# A minibinder for a Rhodococcus DUF1080 domain-containing protein

Target sequence: MASPLIDTADERGGDNYRAPAPATPLVLRAADDFDRPDGPLGPNWITWGGGTLKIVNGHLDGRGTPSTPLSLAFWSEPMPSETQVMRCVVRWNGREPEHSSIGPVVRANPGVDTGVQFAFTDSIMALYHEDPANPNGFTPVAGTPQYASTSRFPEGAVIELRAEGDLYTARVNGKIVLQGTVGADKIPFTNRYVGTVIQDDSRERGGGQPPAQLDDCRALTP

Starting binder: LDDEDDDNDPNPRRRFYYARKRVLRRFKELYPEVYEENKHGKIEVLKFEGKYYVIVDGKIYEIKI

All structures and binding effects described here were computed rather than measured.

## The binder's first strand

Let's talk about L46Y/Y53F, which greatly hurt predicted binding compared with the starting design, the initial reference. The binder's Leu46 had rested against target Pro145 and Tyr147, while its Tyr53 had no lasting contact. The candidate could not be placed reliably on the target, so no new contacts could be read. A rigid ring may have fitted poorly where leucine sat, though neither mutation was tried alone.

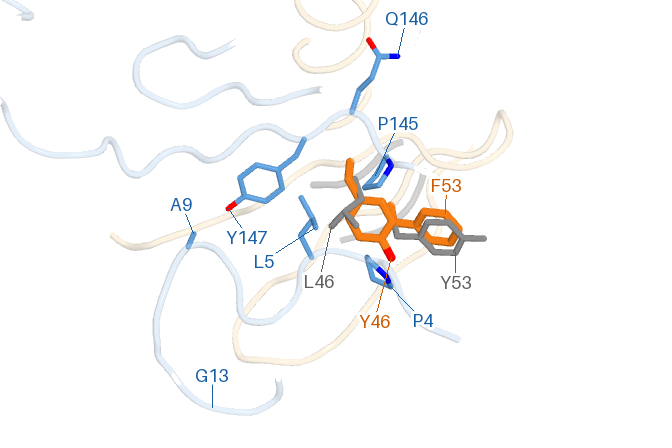
L46Y/Y53F near target Pro145 and Tyr147, with old side chains in gray, new ones in orange and target residues in blue. Only one of the repeated predictions is pictured each time, with dashes for its possible hydrogen bonds; the discussion ignores those that don't recur across predictions.

Seemingly, the D9K/E44K candidate's predicted affinity was far below that of the reference. Binder Asp9 had only grazed target Arg205, whereas binder Glu44 had lain against target Tyr147 and hydrogen-bonded to it. No dependable binding arrangement emerged. Both mutations reversed a charge, and lysine cannot accept a hydrogen bond as glutamate can, which may have mattered beside the tyrosine hydroxyl.

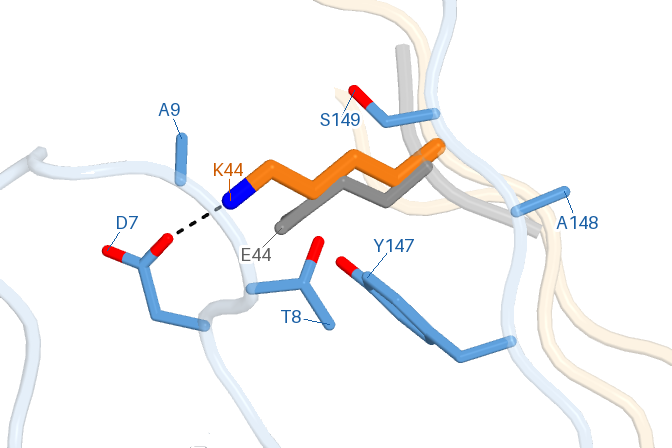
E44K with target Tyr147, Ala148 and Ser149.

## The second helix and the loop before the strand

Given Y17F/H40G, predicted binding to the target rose. In the binder's second helix, Tyr17 had hydrogen-bonded to target Glu98. Phe17 gave up that bond but kept the ring against target Glu98, His99 and Ile124. Binder Arg20 now formed a salt bridge with Glu98, and binder Tyr18 hydrogen-bonded to the backbone of target Arg205. Removing the hydroxyl perhaps freed Glu98 for a charged partner. Binder position 40 had no stable contact either way, although glycine could have eased its loop's geometry. Both mutations were carried forward in the new reference.

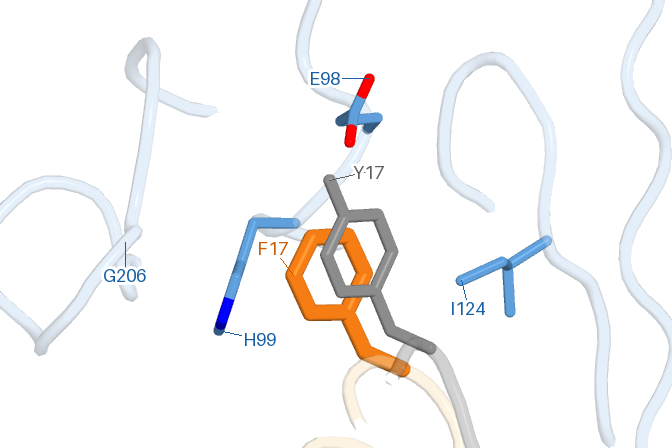
Y17F with target Glu98, His99 and Ile124.

It was through K42A/I43L that the binder was next modified, and its predicted affinity fell sharply. Binder Lys42, in the loop before the first strand, had formed a salt bridge with target Glu11 and leaned on Ser151. Alanine, short and uncharged, only brushed the surface. Binder Leu43 preserved the backbone hydrogen bonds to target Thr150, making the missing lysine the more visible suspect, though binder Tyr18 also lost its bond to target Arg205.

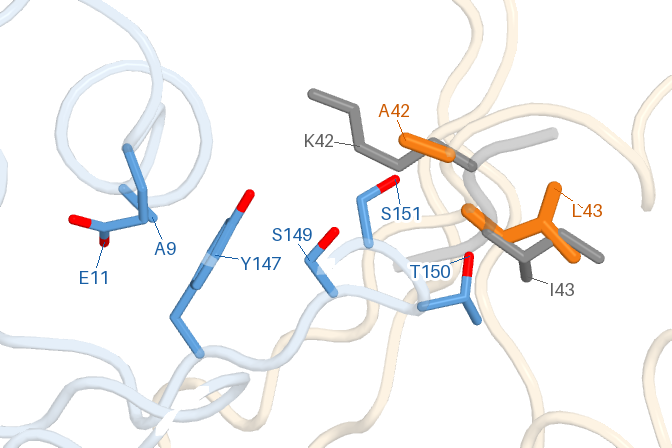
K42A/I43L with target Glu11, Thr150 and Ser151.

Predicted binding strength for R14K/R20V seemed lower than for the reference. Binder Arg14 had stretched across target His99, Asp201 and Glu204, pairing its charge with Asp201. Lys14 formed salt bridges with both acids but packed only against Asp201, suggesting that arginine's broad, flat end supplied something beyond charge. Binder Val20 still touched target Ala148 but could not replace the salt bridge to Glu98.

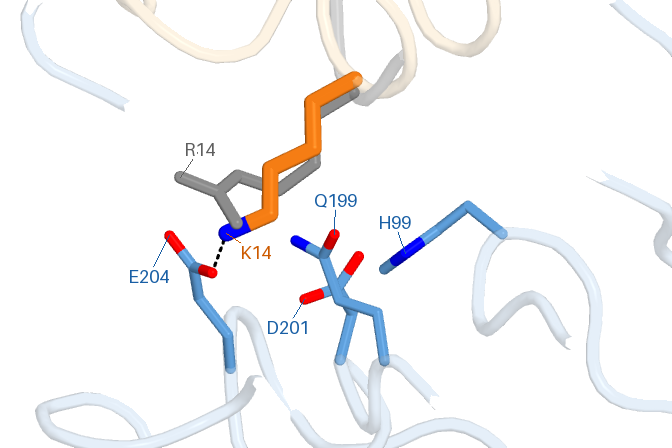
R14K with target His99, Asp201 and Glu204.

Let's turn to F16L/Y18I, which badly weakened modelled binding. Binder Phe16 had covered target Ile124, Gln146, Tyr147 and Ala148, and the smaller leucine no longer reached Tyr147. Binder Ile18 lost both the packing and the hydrogen bond that tyrosine had made with target Arg205. The binder's Asp6 also lost its salt bridge to that arginine. Aliphatic side chains apparently covered this surface less well than rings.

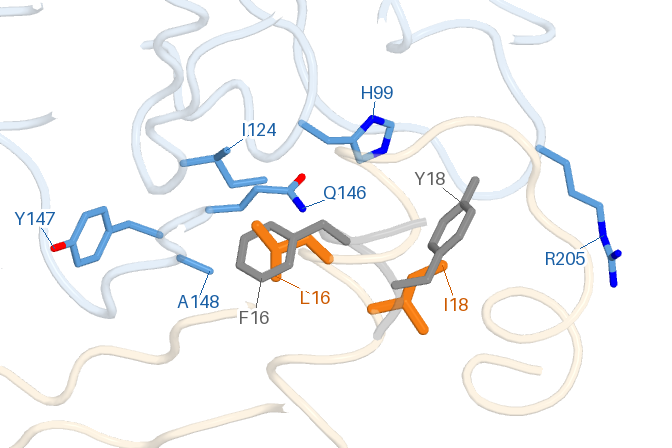
F16L/Y18I with target Ile124, Tyr147 and Arg205.

The P12K/K47R candidate's computed affinity appeared much lower than the reference's. Binder Pro12, at the start of the second helix, had nestled against target Tyr128, Phe138 and Pro140, while binder Lys47 had bonded backbone to backbone with target Gln146. The candidate's position on the target was uncertain. Arginine could in principle keep a backbone bond, so a long, charged lysine in the aromatic patch was the likelier problem.

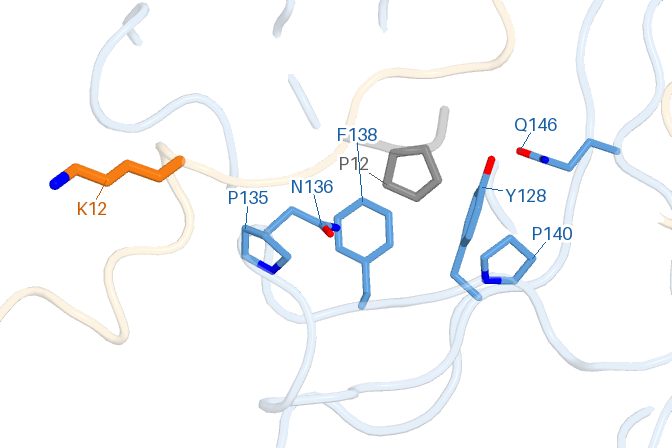
P12K, laid onto the earlier design's pose, with target Tyr128, Phe138 and Pro140.

With N11Q/I43V/V45I, predicted binding dropped steeply. Binder Val43 and Ile45 kept the backbone hydrogen bonds to target Thr150 and Ala148, respectively. Binder Asn11 had skimmed target Asn136, Phe138 and Gln199, and glutamine skimmed only Asn136. However, the whole binder shifted: its Pro12 left target Tyr128 and Pro140, and its Arg13 lost a hydrogen bond to target Ser101. Chemically mild mutations thus unsettled the helix, although the contacts did not reveal which was responsible.

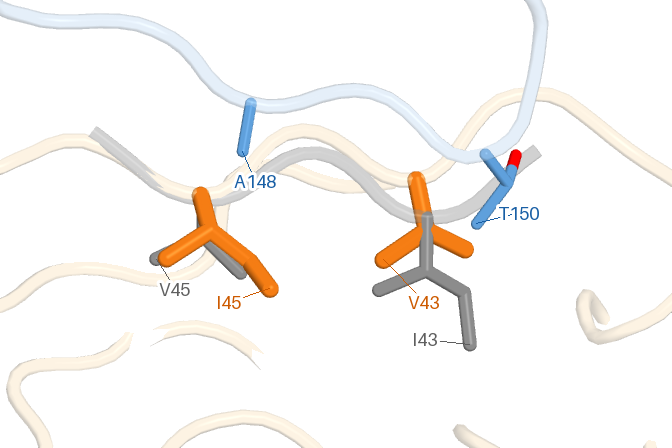
I43V/V45I with target Ala148 and Thr150.

## The helix face around target His99

The mutations R14L/F17L came next, and expected affinity fell a long way. Binder Leu14 touched target His99 but lost arginine's packing against Asp201 and Glu204, along with its salt bridge. Binder Leu17 retained target His99 and Ile124 but no longer reached Glu98. The likely costs were a nonpolar side chain facing an acidic patch and less coverage beside it.

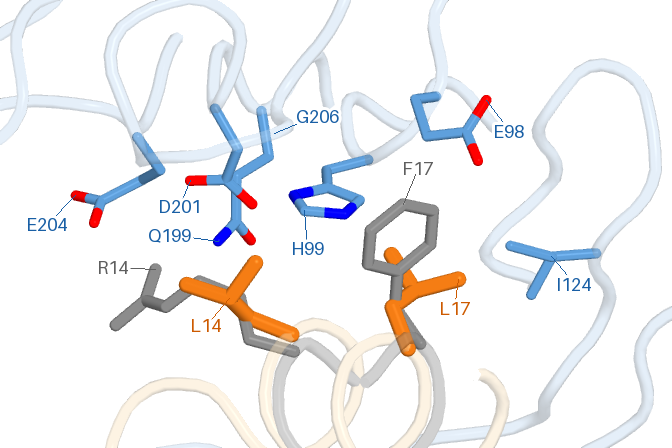
R14L/F17L with target Glu98, His99, Asp201 and Glu204.

Modelled binding for N11Q/F17Y/I55V seemed far weaker than for the reference. Binder Asn11 had made only light contacts, Phe17 had sat against target Glu98, His99 and Ile124, and Ile55, in the binder's second strand, had touched target Ala9. No trustworthy complex was obtained. Tyr17 had been compatible with a defined interface in the starting design, so its return alone was an unconvincing explanation. Gln11 had also appeared in the earlier candidate that shifted, which made it a suspect.

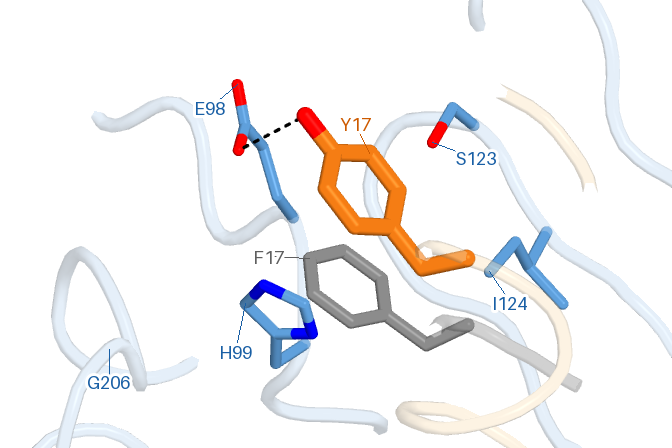
F17Y with target Glu98, His99 and Ile124.

Now consider R13F/R20Y/K47L, which helped predicted binding. Binder Arg13 had hydrogen-bonded to target Ser101 and the His99 backbone and formed a salt bridge with Asp201. Phe13 surrendered these bonds but settled among target His99, Ser101, Ala119, Thr121, Ile124, Tyr128 and Phe138. This partly hydrophobic pocket plausibly suited a ring better than a charge, which is costly to strip of water.

Binder Tyr20 stayed on target Ala148 and exchanged the Glu98 salt bridge for a hydrogen bond to the Ser149 backbone. Binder Leu47 kept its backbone bond to target Gln146 and added packing against it. Although Phe13 changed the contacts most, the individual contributions were not separated. All three mutations passed into the new reference.

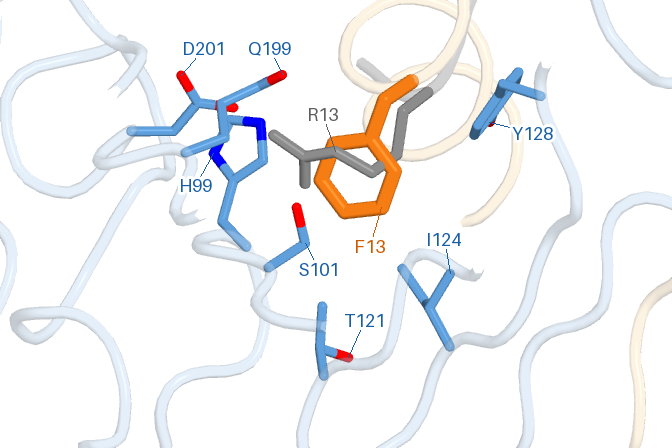
R13F with target His99, Ser101, Ile124, Tyr128 and Asp201.

Seemingly, F13V/R14K/F16R left predicted affinity far below that of the new reference. The mutations shrank the binder's pocket-filling Phe13, replaced its Arg14 beside target Asp201 and Glu204, and put a charge where its Phe16 had covered target Ile124 and Ala148. The candidate found no reliable placement. Losing both rings probably removed much of the helix's hydrophobic footing.

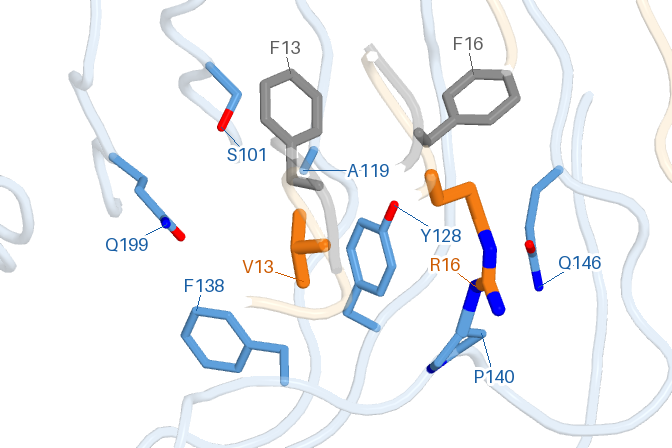
F13V/F16R with target Ala119, Tyr128, Phe138 and Gln146.

## Target Tyr147 and the acidic loop

Given L1Y/R14K/E44L, computed binding dropped heavily. Binder Tyr1 packed against target Arg205, which leucine had only grazed. Binder Lys14 formed a salt bridge with target Glu204 but lost Asp201 and arginine's packing. Binder Leu44 rested on target Ala9 and Ser149, abandoning both the packing and the hydrogen bond with Tyr147. The binder's Tyr20 also lost its bond to target Ser149. The added nonpolar contacts apparently could not repay these losses.

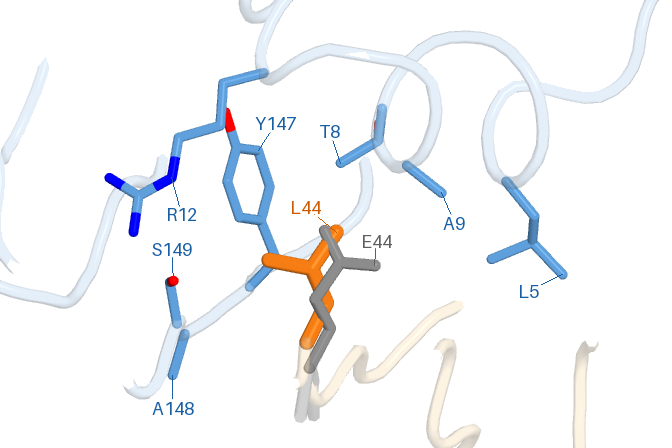
E44L with target Ala9, Tyr147 and Ser149.

Through E44D/Y53A the binder was altered again, and its predicted affinity fell. Binder Asp44 preserved glutamate's interactions with target Tyr147 and added a hydrogen bond to Ser149, so the local contacts did not explain the decline. Binder Tyr53 had made no consistent target contact, and alanine only brushed target Leu5. Removing that ring may have loosened the binder's own fold. Elsewhere, binder Asn11 lost its packing with target Phe138, and binder Leu24 with target Thr150.

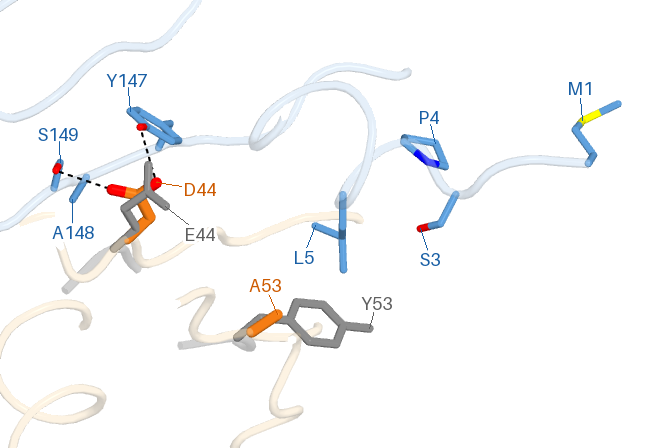
E44D/Y53A with target Leu5, Tyr147 and Ser149.

Expected binding strength for R14M/F17V/E44N seemed lower than for the reference. Binder Met14 lay against target His99, Asp201 and Arg205 but had no charge for a salt bridge. Binder Val17 scarcely reached the target Glu98, His99 and Ile124 that phenylalanine had covered. Binder Asn44, like aspartate, hydrogen-bonded to target Tyr147 and Ser149, so the helix mutations offered the clearer explanation.

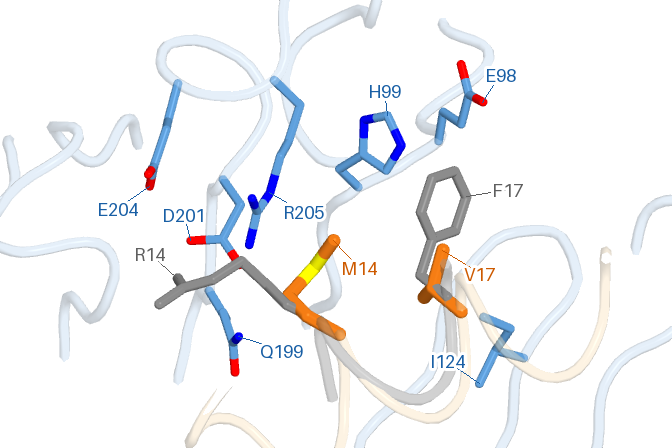
R14M/F17V with target Glu98, His99, Ile124 and Asp201.

## The rim of the interface

Let's look at N11L/I43P, which severely hurt predicted binding. In the current reference, binder Asn11 packed against target Phe138 and hydrogen-bonded to Gln199, while binder Ile43 held target Thr150 through packing and backbone hydrogen bonds. The candidate's binding geometry remained unresolved. Leucine's side chain cannot hydrogen-bond, and proline lacks a backbone NH and restricts the chain, so either mutation could have removed an anchor.

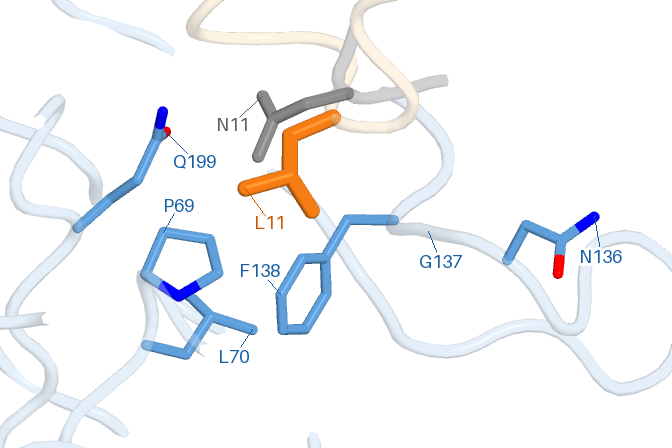
N11L with target Asn136, Phe138 and Gln199.

The Y18L/K42I/L46Q candidate's modelled affinity appeared lower than the reference's. Binder Leu18 lost tyrosine's packing against target His99 and Arg205, echoing isoleucine at that position. Binder Ile42 still touched target Ser151. Binder Gln46 kept target Pro4, Pro145 and Tyr147, adding contact with Leu5 and a hydrogen bond to the Ile6 backbone. The missing ring seemed the likeliest cost, together with binder Asn11's lost contacts to target Phe138 and Gln199.

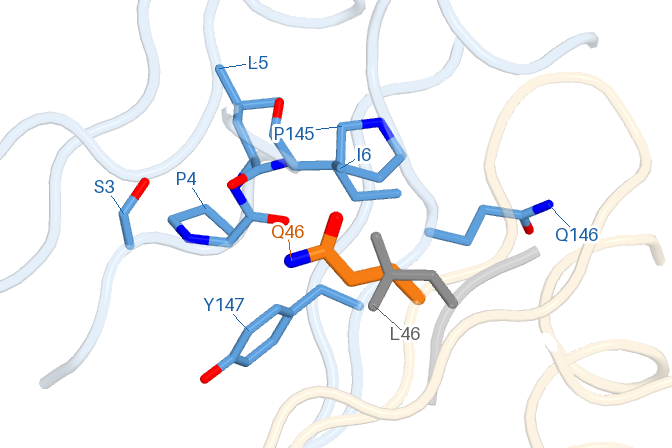
L46Q with target Pro4, Ile6, Pro145 and Tyr147.

## The whole interface

The best design overall carried R13F/Y17F/R20Y/H40G/K47L. It was predicted to bind far better than the starting design, with a confidently modelled interface.

Final binder: LDDEDDDNDPNPFRRFFYAYKRVLRRFKELYPEVYEENKGGKIEVLLFEGKYYVIVDGKIYEIKI

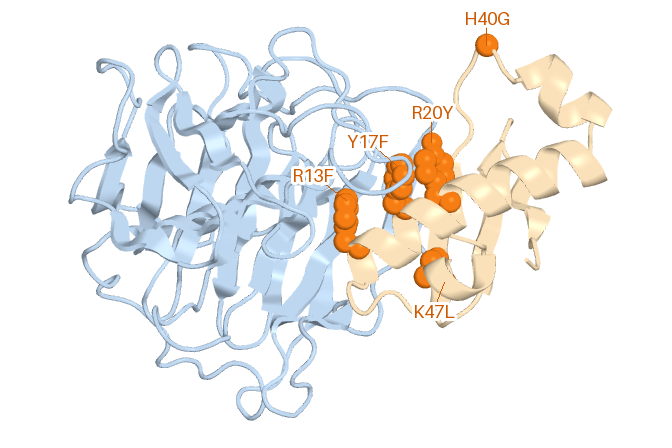
The whole final complex, with the target pale blue, the binder pale orange and side chains that differ from the start as orange spheres.

The predictions favored an aromatic helix face on the binder: Phe13 in the pocket lined by target Ile124, Tyr128 and Phe138, Phe16 over target Gln146 to Ala148, Phe17 and Tyr18 around target His99, and Tyr20 beside target Ala148 and Ser149. Compact Pro12 and hydrogen-bonding Asn11 completed this face. Charges suited its borders, with binder Arg14 meeting target Asp201, binder Lys21 meeting target Glu98 and binder Asp6 meeting target Arg205.

They also favored a loop and strand running along the target's edge, with binder Ile43, Val45 and Leu47 bonding backbone to backbone with target Thr150, Ala148 and Gln146. Binder position 44 appeared to need a polar side chain able to hydrogen-bond to target Tyr147, with glutamate in the best design, and Leu46 and Phe48 covered target Pro145.

The changes to avoid, according to these predictions, were shrinking the helix's rings, replacing binder Arg14 or Asn11, placing positive charge at binder positions 12, 16 or 44, and putting proline at 43. Because every candidate combined mutations, these preferences were inferences from groups of changes rather than isolated effects.